# Side-chain swaps in a minibinder against a DUF2283 protein

The target is a bacterial DUF2283 domain-containing protein.

Target sequence: MEAVKILEKREKIDWEYDKEGDVLYLSIGKPRKATGVDIGQGVIVRYDEKKKEVVGLTVLGVRSKLLENLKKS

Starting binder sequence: GPEPPLSEGLERLLRLASEFPPAAYLGIRRSFARLLRRGARRYRRDEALSRSLRAAARSFERSYERVYRELLRRRAQ

Backbone model:
Amino acid sequence: MEAVKILEKREKIDWEYDKEGDVLYLSIGKPRKATGVDIGQGVIVRYDEKKKEVVGLTVLGVRSKLLENLKKS
Amino acid sequence: GPEPPLSEGLERLLRLASEFPPAAYLGIRRSFARLLRRGARRYRRDEALSRSLRAAARSFERSYERVYRELLRRRAQ
């Protein structure tokens, strides 16, 4: 099954940015209870253990990551 | 619900991207896919989680292509 169809079944990818903490929340589909899985470099995956699906990302320091990518270009 | 509108978060990301070369913004989006694949290797003993992380990585690669085309379309206007 294509990963794109999985996202379409979860409606759409939604974004929320917390400027106070410089945190970007990416949600796939409707909000669901999920477990946080730390995958490194300030990225925490939100994982639905019951359905075995990734339902979102929490990205820390998003503005800093943007600036660092420009320096390495 | 009380969650902020999708357009607010996306508009902030697009505004940040417009202050920098598009390649820098896309590089960060591509990094999400790479990080998800590293996560799949890190959690390889959990087959369901590892498979889900790889599926999410592919989804973000295709989503990144759609966002890239939207950014090009918006700059052309």

All structures and binding outcomes described here are computed predictions, not measurements.

## 1. L49S

L49, in the binder's third helix, rests against target Y47 and hydrogen-bonds to it through its own backbone. The swap to serine gives a poorer predicted binder, so the starting design remains the incumbent. The variant cannot be placed reliably on the target. Since serine keeps the same backbone, lost nonpolar packing is the likelier cause.

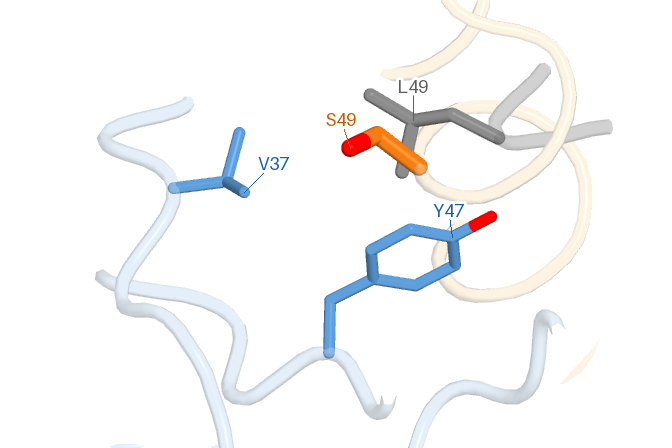
L49S overlaid on the earlier design's pose near target V37 and Y47, with the old side chain gray, the new one orange and target residues blue. The close-ups each come from a single predicted structure, whose polar contacts are dashed; a bond that most other predictions lack is treated as absent in the text.

## 2. A56I

Further along helix 3, binder A56 lies against target V54. Isoleucine here is predicted to impair binding and is not kept. No dependable pose emerges, but a bulky, branched side chain plausibly crowds a spot that suits a methyl group.

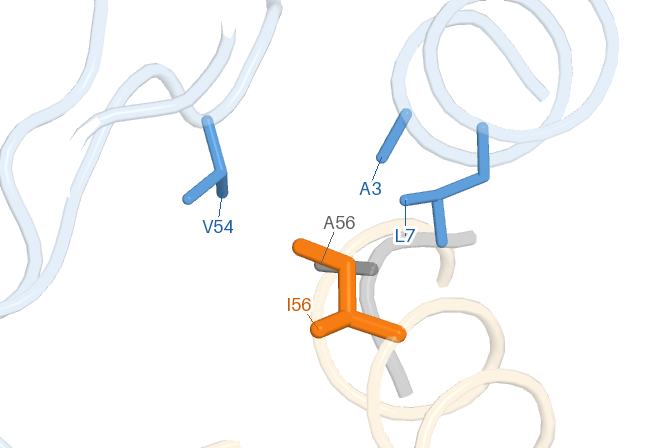
A56I with target A3, L7 and V54.

## 3. F32I

F32 in binder helix 2 contacts the target's strand residues L26 and V59. With isoleucine in its place, the variant is a far better predicted binder and becomes the incumbent. I32 retains only the V59 contact, the pose shifts, and binder L35 reaches target V43. The smaller hydrophobic side chain may let the helix settle more comfortably against the strands.

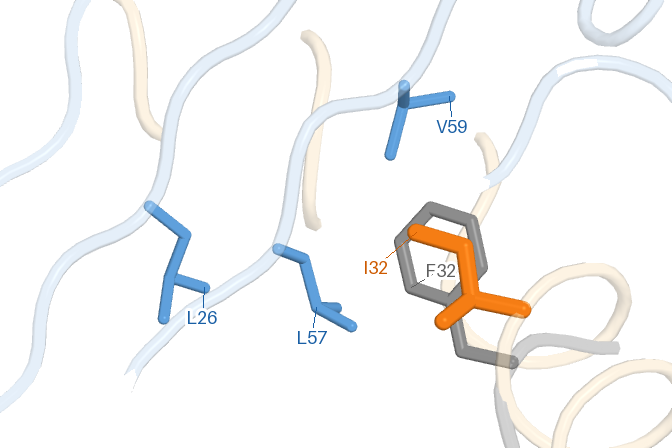
F32I with target L26, L57 and V59.

## 4. Y43K

Binder Y43, also in helix 2, packs against target V37 and hydrogen-bonds to the backbone of D38. Lysine is predicted to diminish binding, and the incumbent stands. K43 only grazes those residues, while binder Y64 meets target W15 in a shifted pose. A flexible, charged chain probably replaces neither the ring's packing nor its hydroxyl bond.

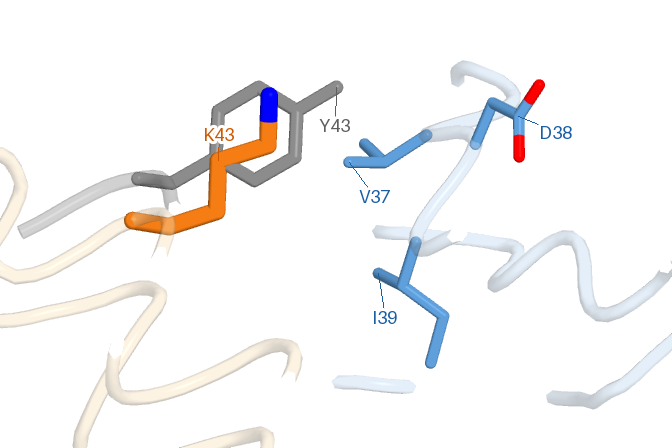
Y43K with target V37, D38 and I39.

## 5. R15Y

R15 in binder helix 1 has no persistent contact with the target. The tyrosine variant is a poorer predicted binder and is set aside. Y15 finds no partner either, yet the pose moves. Binder R38 and Y43 gain contacts with target Q41 and I39, respectively, while binder I28 loses target K65 and binder L36 loses target I39. The effect appears indirect, and local contacts do not explain it.

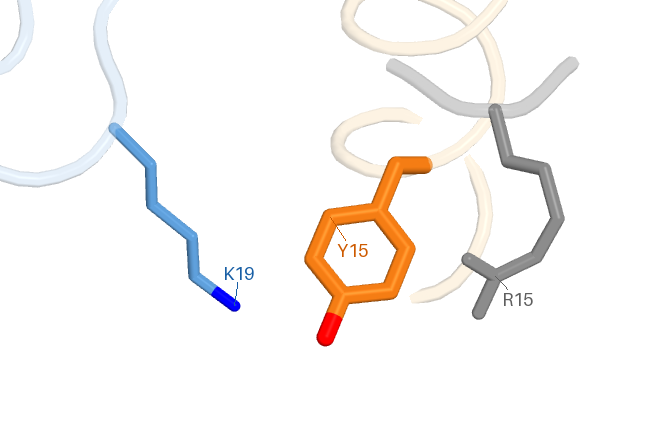
R15Y near target K19, with the old binder overlaid on the new pose.

## 6. I28F

Binder I28, in helix 2, leans on K65 and L66 of the target's helix. Phenylalanine is predicted to improve binding and is carried forward. F28 keeps both neighbours and adds target L24, V59 and V62, while binder S63 and Y64 pick up target I13 and W15, respectively. The ring may fit this largely nonpolar site better than isoleucine does, although its wider reach need not be the cause.

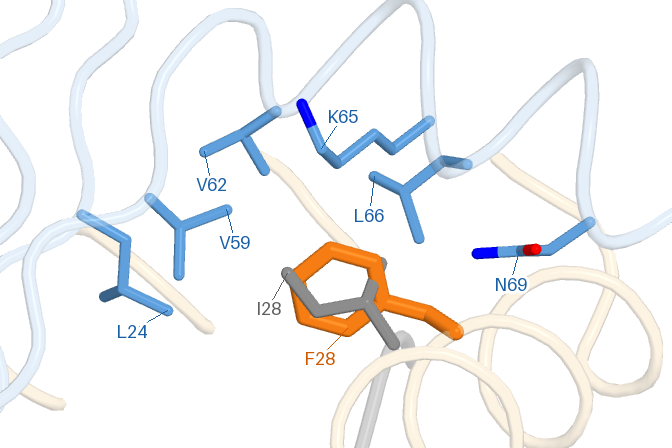
I28F with target L24, V59, V62, K65, L66 and N69.

## 7. S31E

One helical turn along, binder S31 hydrogen-bonds to target N69. The swap to glutamate is predicted to boost binding, giving a new incumbent. E31 preserves that bond and both packs against and forms a salt bridge with target K65, which binder I32 now touches too. Attraction to the lysine presumably outweighs repulsion from nearby target E68.

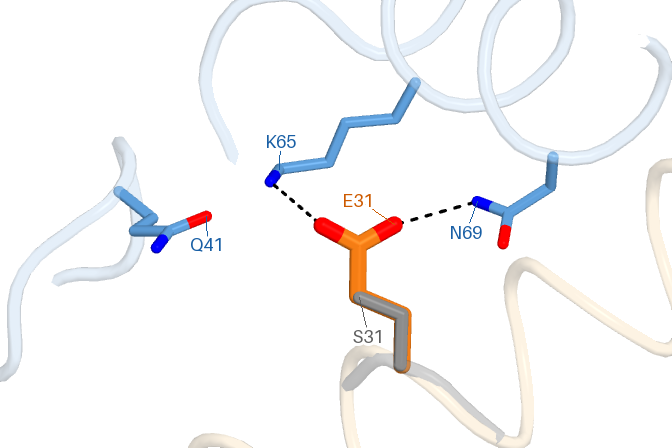
S31E with target Q41, K65 and N69.

## 8. L10E

L10 in binder helix 1 sits against target W15. Glutamate leaves predicted binding about the same, so leucine stays. E10 scarcely reaches the tryptophan. Binder F20 and S52 gain packing with target R63 and V54, while binder R12 and L16 lose packing with target Y17 and V62. These changes may roughly cancel.

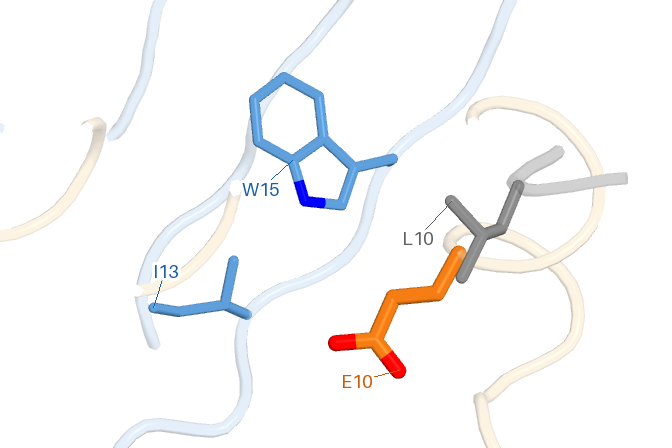
L10E with target I13 and W15.

## 9. A23E

Binder A23, early in helix 2, only brushes S73 at the target's C-terminus. Glutamate makes no appreciable difference to predicted binding and is not adopted. E23 has no lasting target contact, suggesting that its charge lies outside the interface.

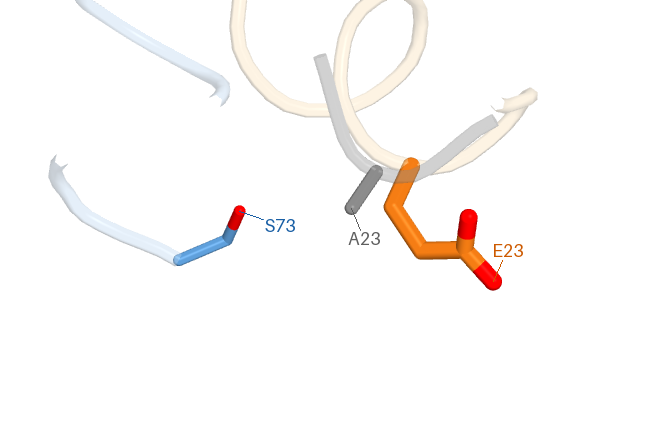
A23E beside target S73.

## 10. A24S

The neighbouring binder residue, A24, touches target L70. The serine variant is a comparable predicted binder, and the incumbent is retained. S24 keeps that contact and hydrogen-bonds to the backbone of target L66, while binder F20 meets target R63. The new bond may merely repay the cost of taking a hydroxyl out of water.

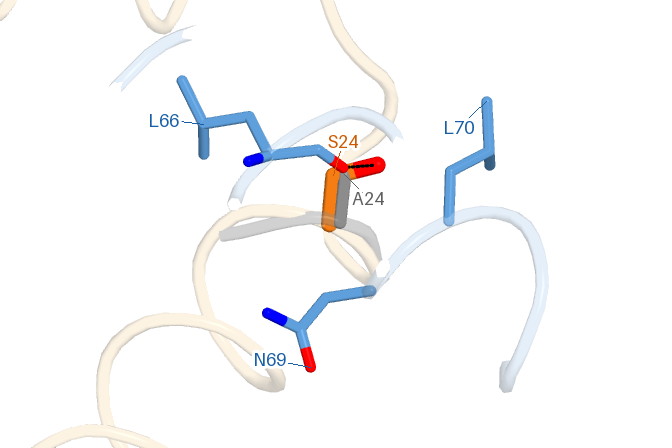
A24S with target L66, N69 and L70.

## 11. R42H

R42 in binder helix 2 makes glancing contact with target D38 and I39. Predicted binding is essentially unchanged with histidine, so arginine remains. H42 does not engage the target consistently, and there was probably little interaction to lose.

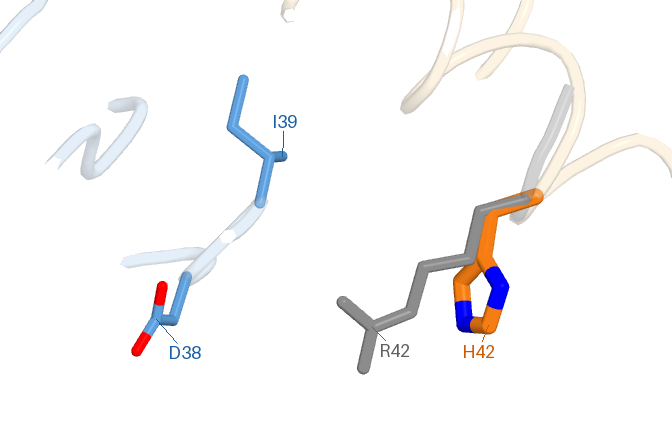
R42H with target D38 and I39.

## 12. R12K

Binder R12, in helix 1, forms a salt bridge with target E16 and lies along Y17. The lysine variant is predicted to bind about equally well and does not replace the incumbent. K12 reproduces both interactions, which suggests that either long, positively charged side chain serves.

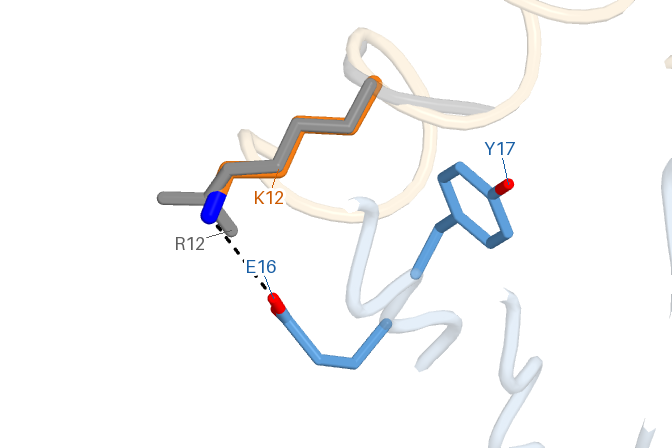
R12K with target E16 and Y17.

## 13. F28V

Binder F28 nestles among target L24, V59, V62, K65 and L66. Valine has little effect on predicted binding, and phenylalanine stays. V28 touches target K65, L66 and N69. Binder L35 gains packing with target V43, whereas binder I32 and F60 lose target K65 and L26, respectively. Because valine matches phenylalanine, which outranks isoleucine, size alone cannot account for this position's preferences, and the contacts leave them unexplained.

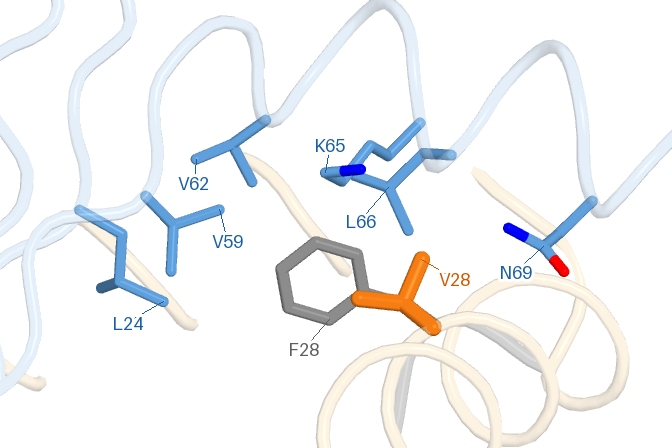
F28V with target L24, V59, V62, K65, L66 and N69.

## 14. Y64S

Y64 in binder helix 3 rests on target W15. The swap to serine yields a better predicted binder, which takes over as incumbent. S64 still touches the tryptophan. Binder G9 gains a backbone-to-backbone hydrogen bond with target Y17, and binder R38 bonds to the backbone of target I39. Less bulk beside the tryptophan may allow a closer fit elsewhere.

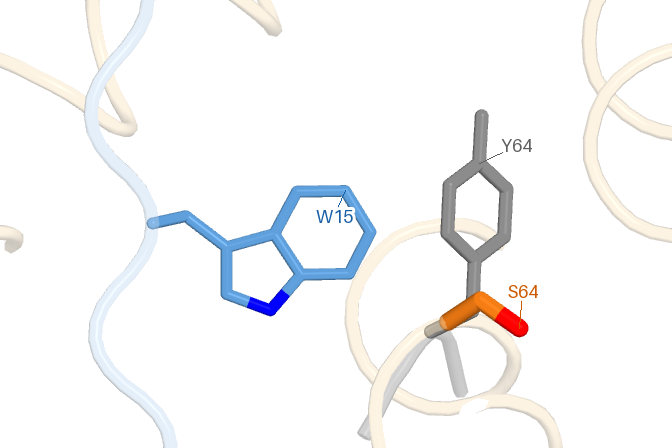
Y64S beside target W15.

## 15. S59I

Binder S59, in helix 3, is just within reach of target I13. With isoleucine, predicted binding holds about level, and the swap is dropped. I59 packs against target I13 and I28, and binder F60 gains target L57. However, hydrogen bonds from binder G9, L10 and R38 to the target backbone disappear, possibly offsetting the added packing.

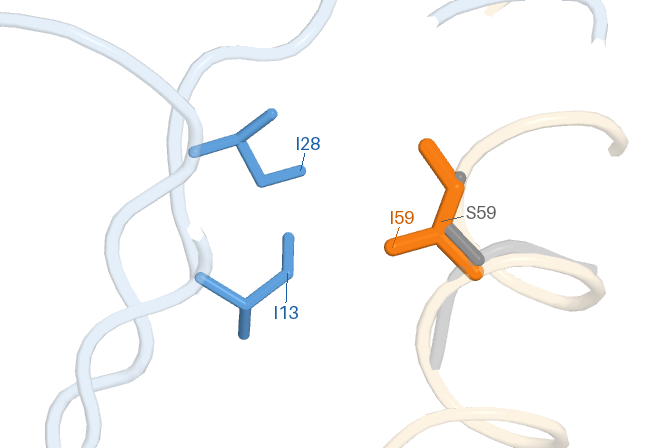
S59I with target I13 and I28.

## 16. S7N

S7, in the loop before binder helix 1, hydrogen-bonds to the backbone of target W15. Asparagine is predicted to leave binding much as it is, so the incumbent stands. N7 only skims target D14, W15 and E16, implying that the serine's bond contributes little.

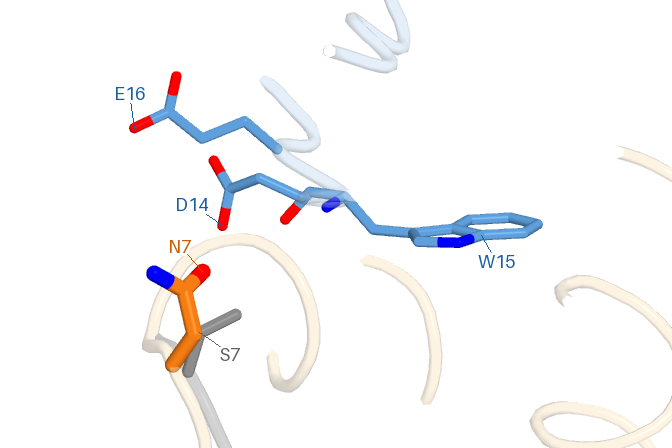
S7N with target D14, W15 and E16.

## The final design and the target's preferences

The best design overall is variant 14, which carries I28F, S31E, F32I and Y64S and is a far better predicted binder than the start.

Final binder sequence: GPEPPLSEGLERLLRLASEFPPAAYLGFRREIARLLRRGARRYRRDEALSRSLRAAARSFERSSERVYRELLRRRAQ

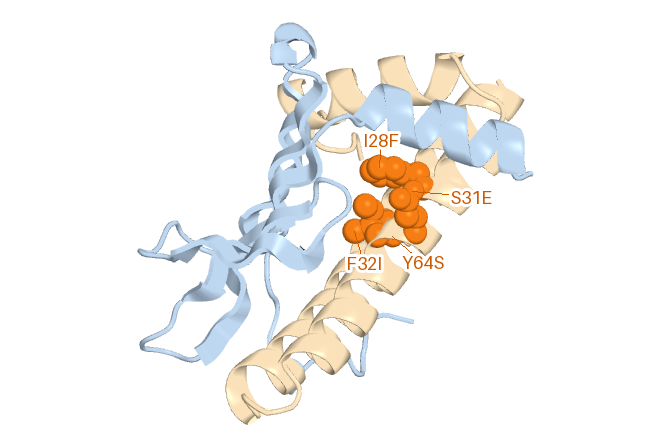
The final complex, with the target pale blue, the binder pale orange and side chains that differ from the start as orange spheres.

The predictions favor a hydrophobic face on binder helix 2, set against the target's strands and helix. Position 32 does much better with isoleucine than phenylalanine beside target V59, and position 28 accepts phenylalanine or valine. Glutamate at 31 complements target K65, while tyrosine at 43 covers target V37.

On binder helix 3, they favor leucine at 49 against target Y47, and small residues at 56 and 64 against target V54 and W15. Binder L13, L16, L53 and F60 also line the modelled interface, although no swap tests them. Either arginine or lysine at binder position 12 pairs with target E16, and the swaps tried at 7, 10, 23, 24, 42 and 59 make little predicted difference.

The predictions argue against serine at binder position 49, lysine at 43, isoleucine at 56 and tyrosine at 15, and against the original aromatic rings at 32 and 64. Overall, they favor side chains that suit the local space and charge over those that simply add bulk or contacts.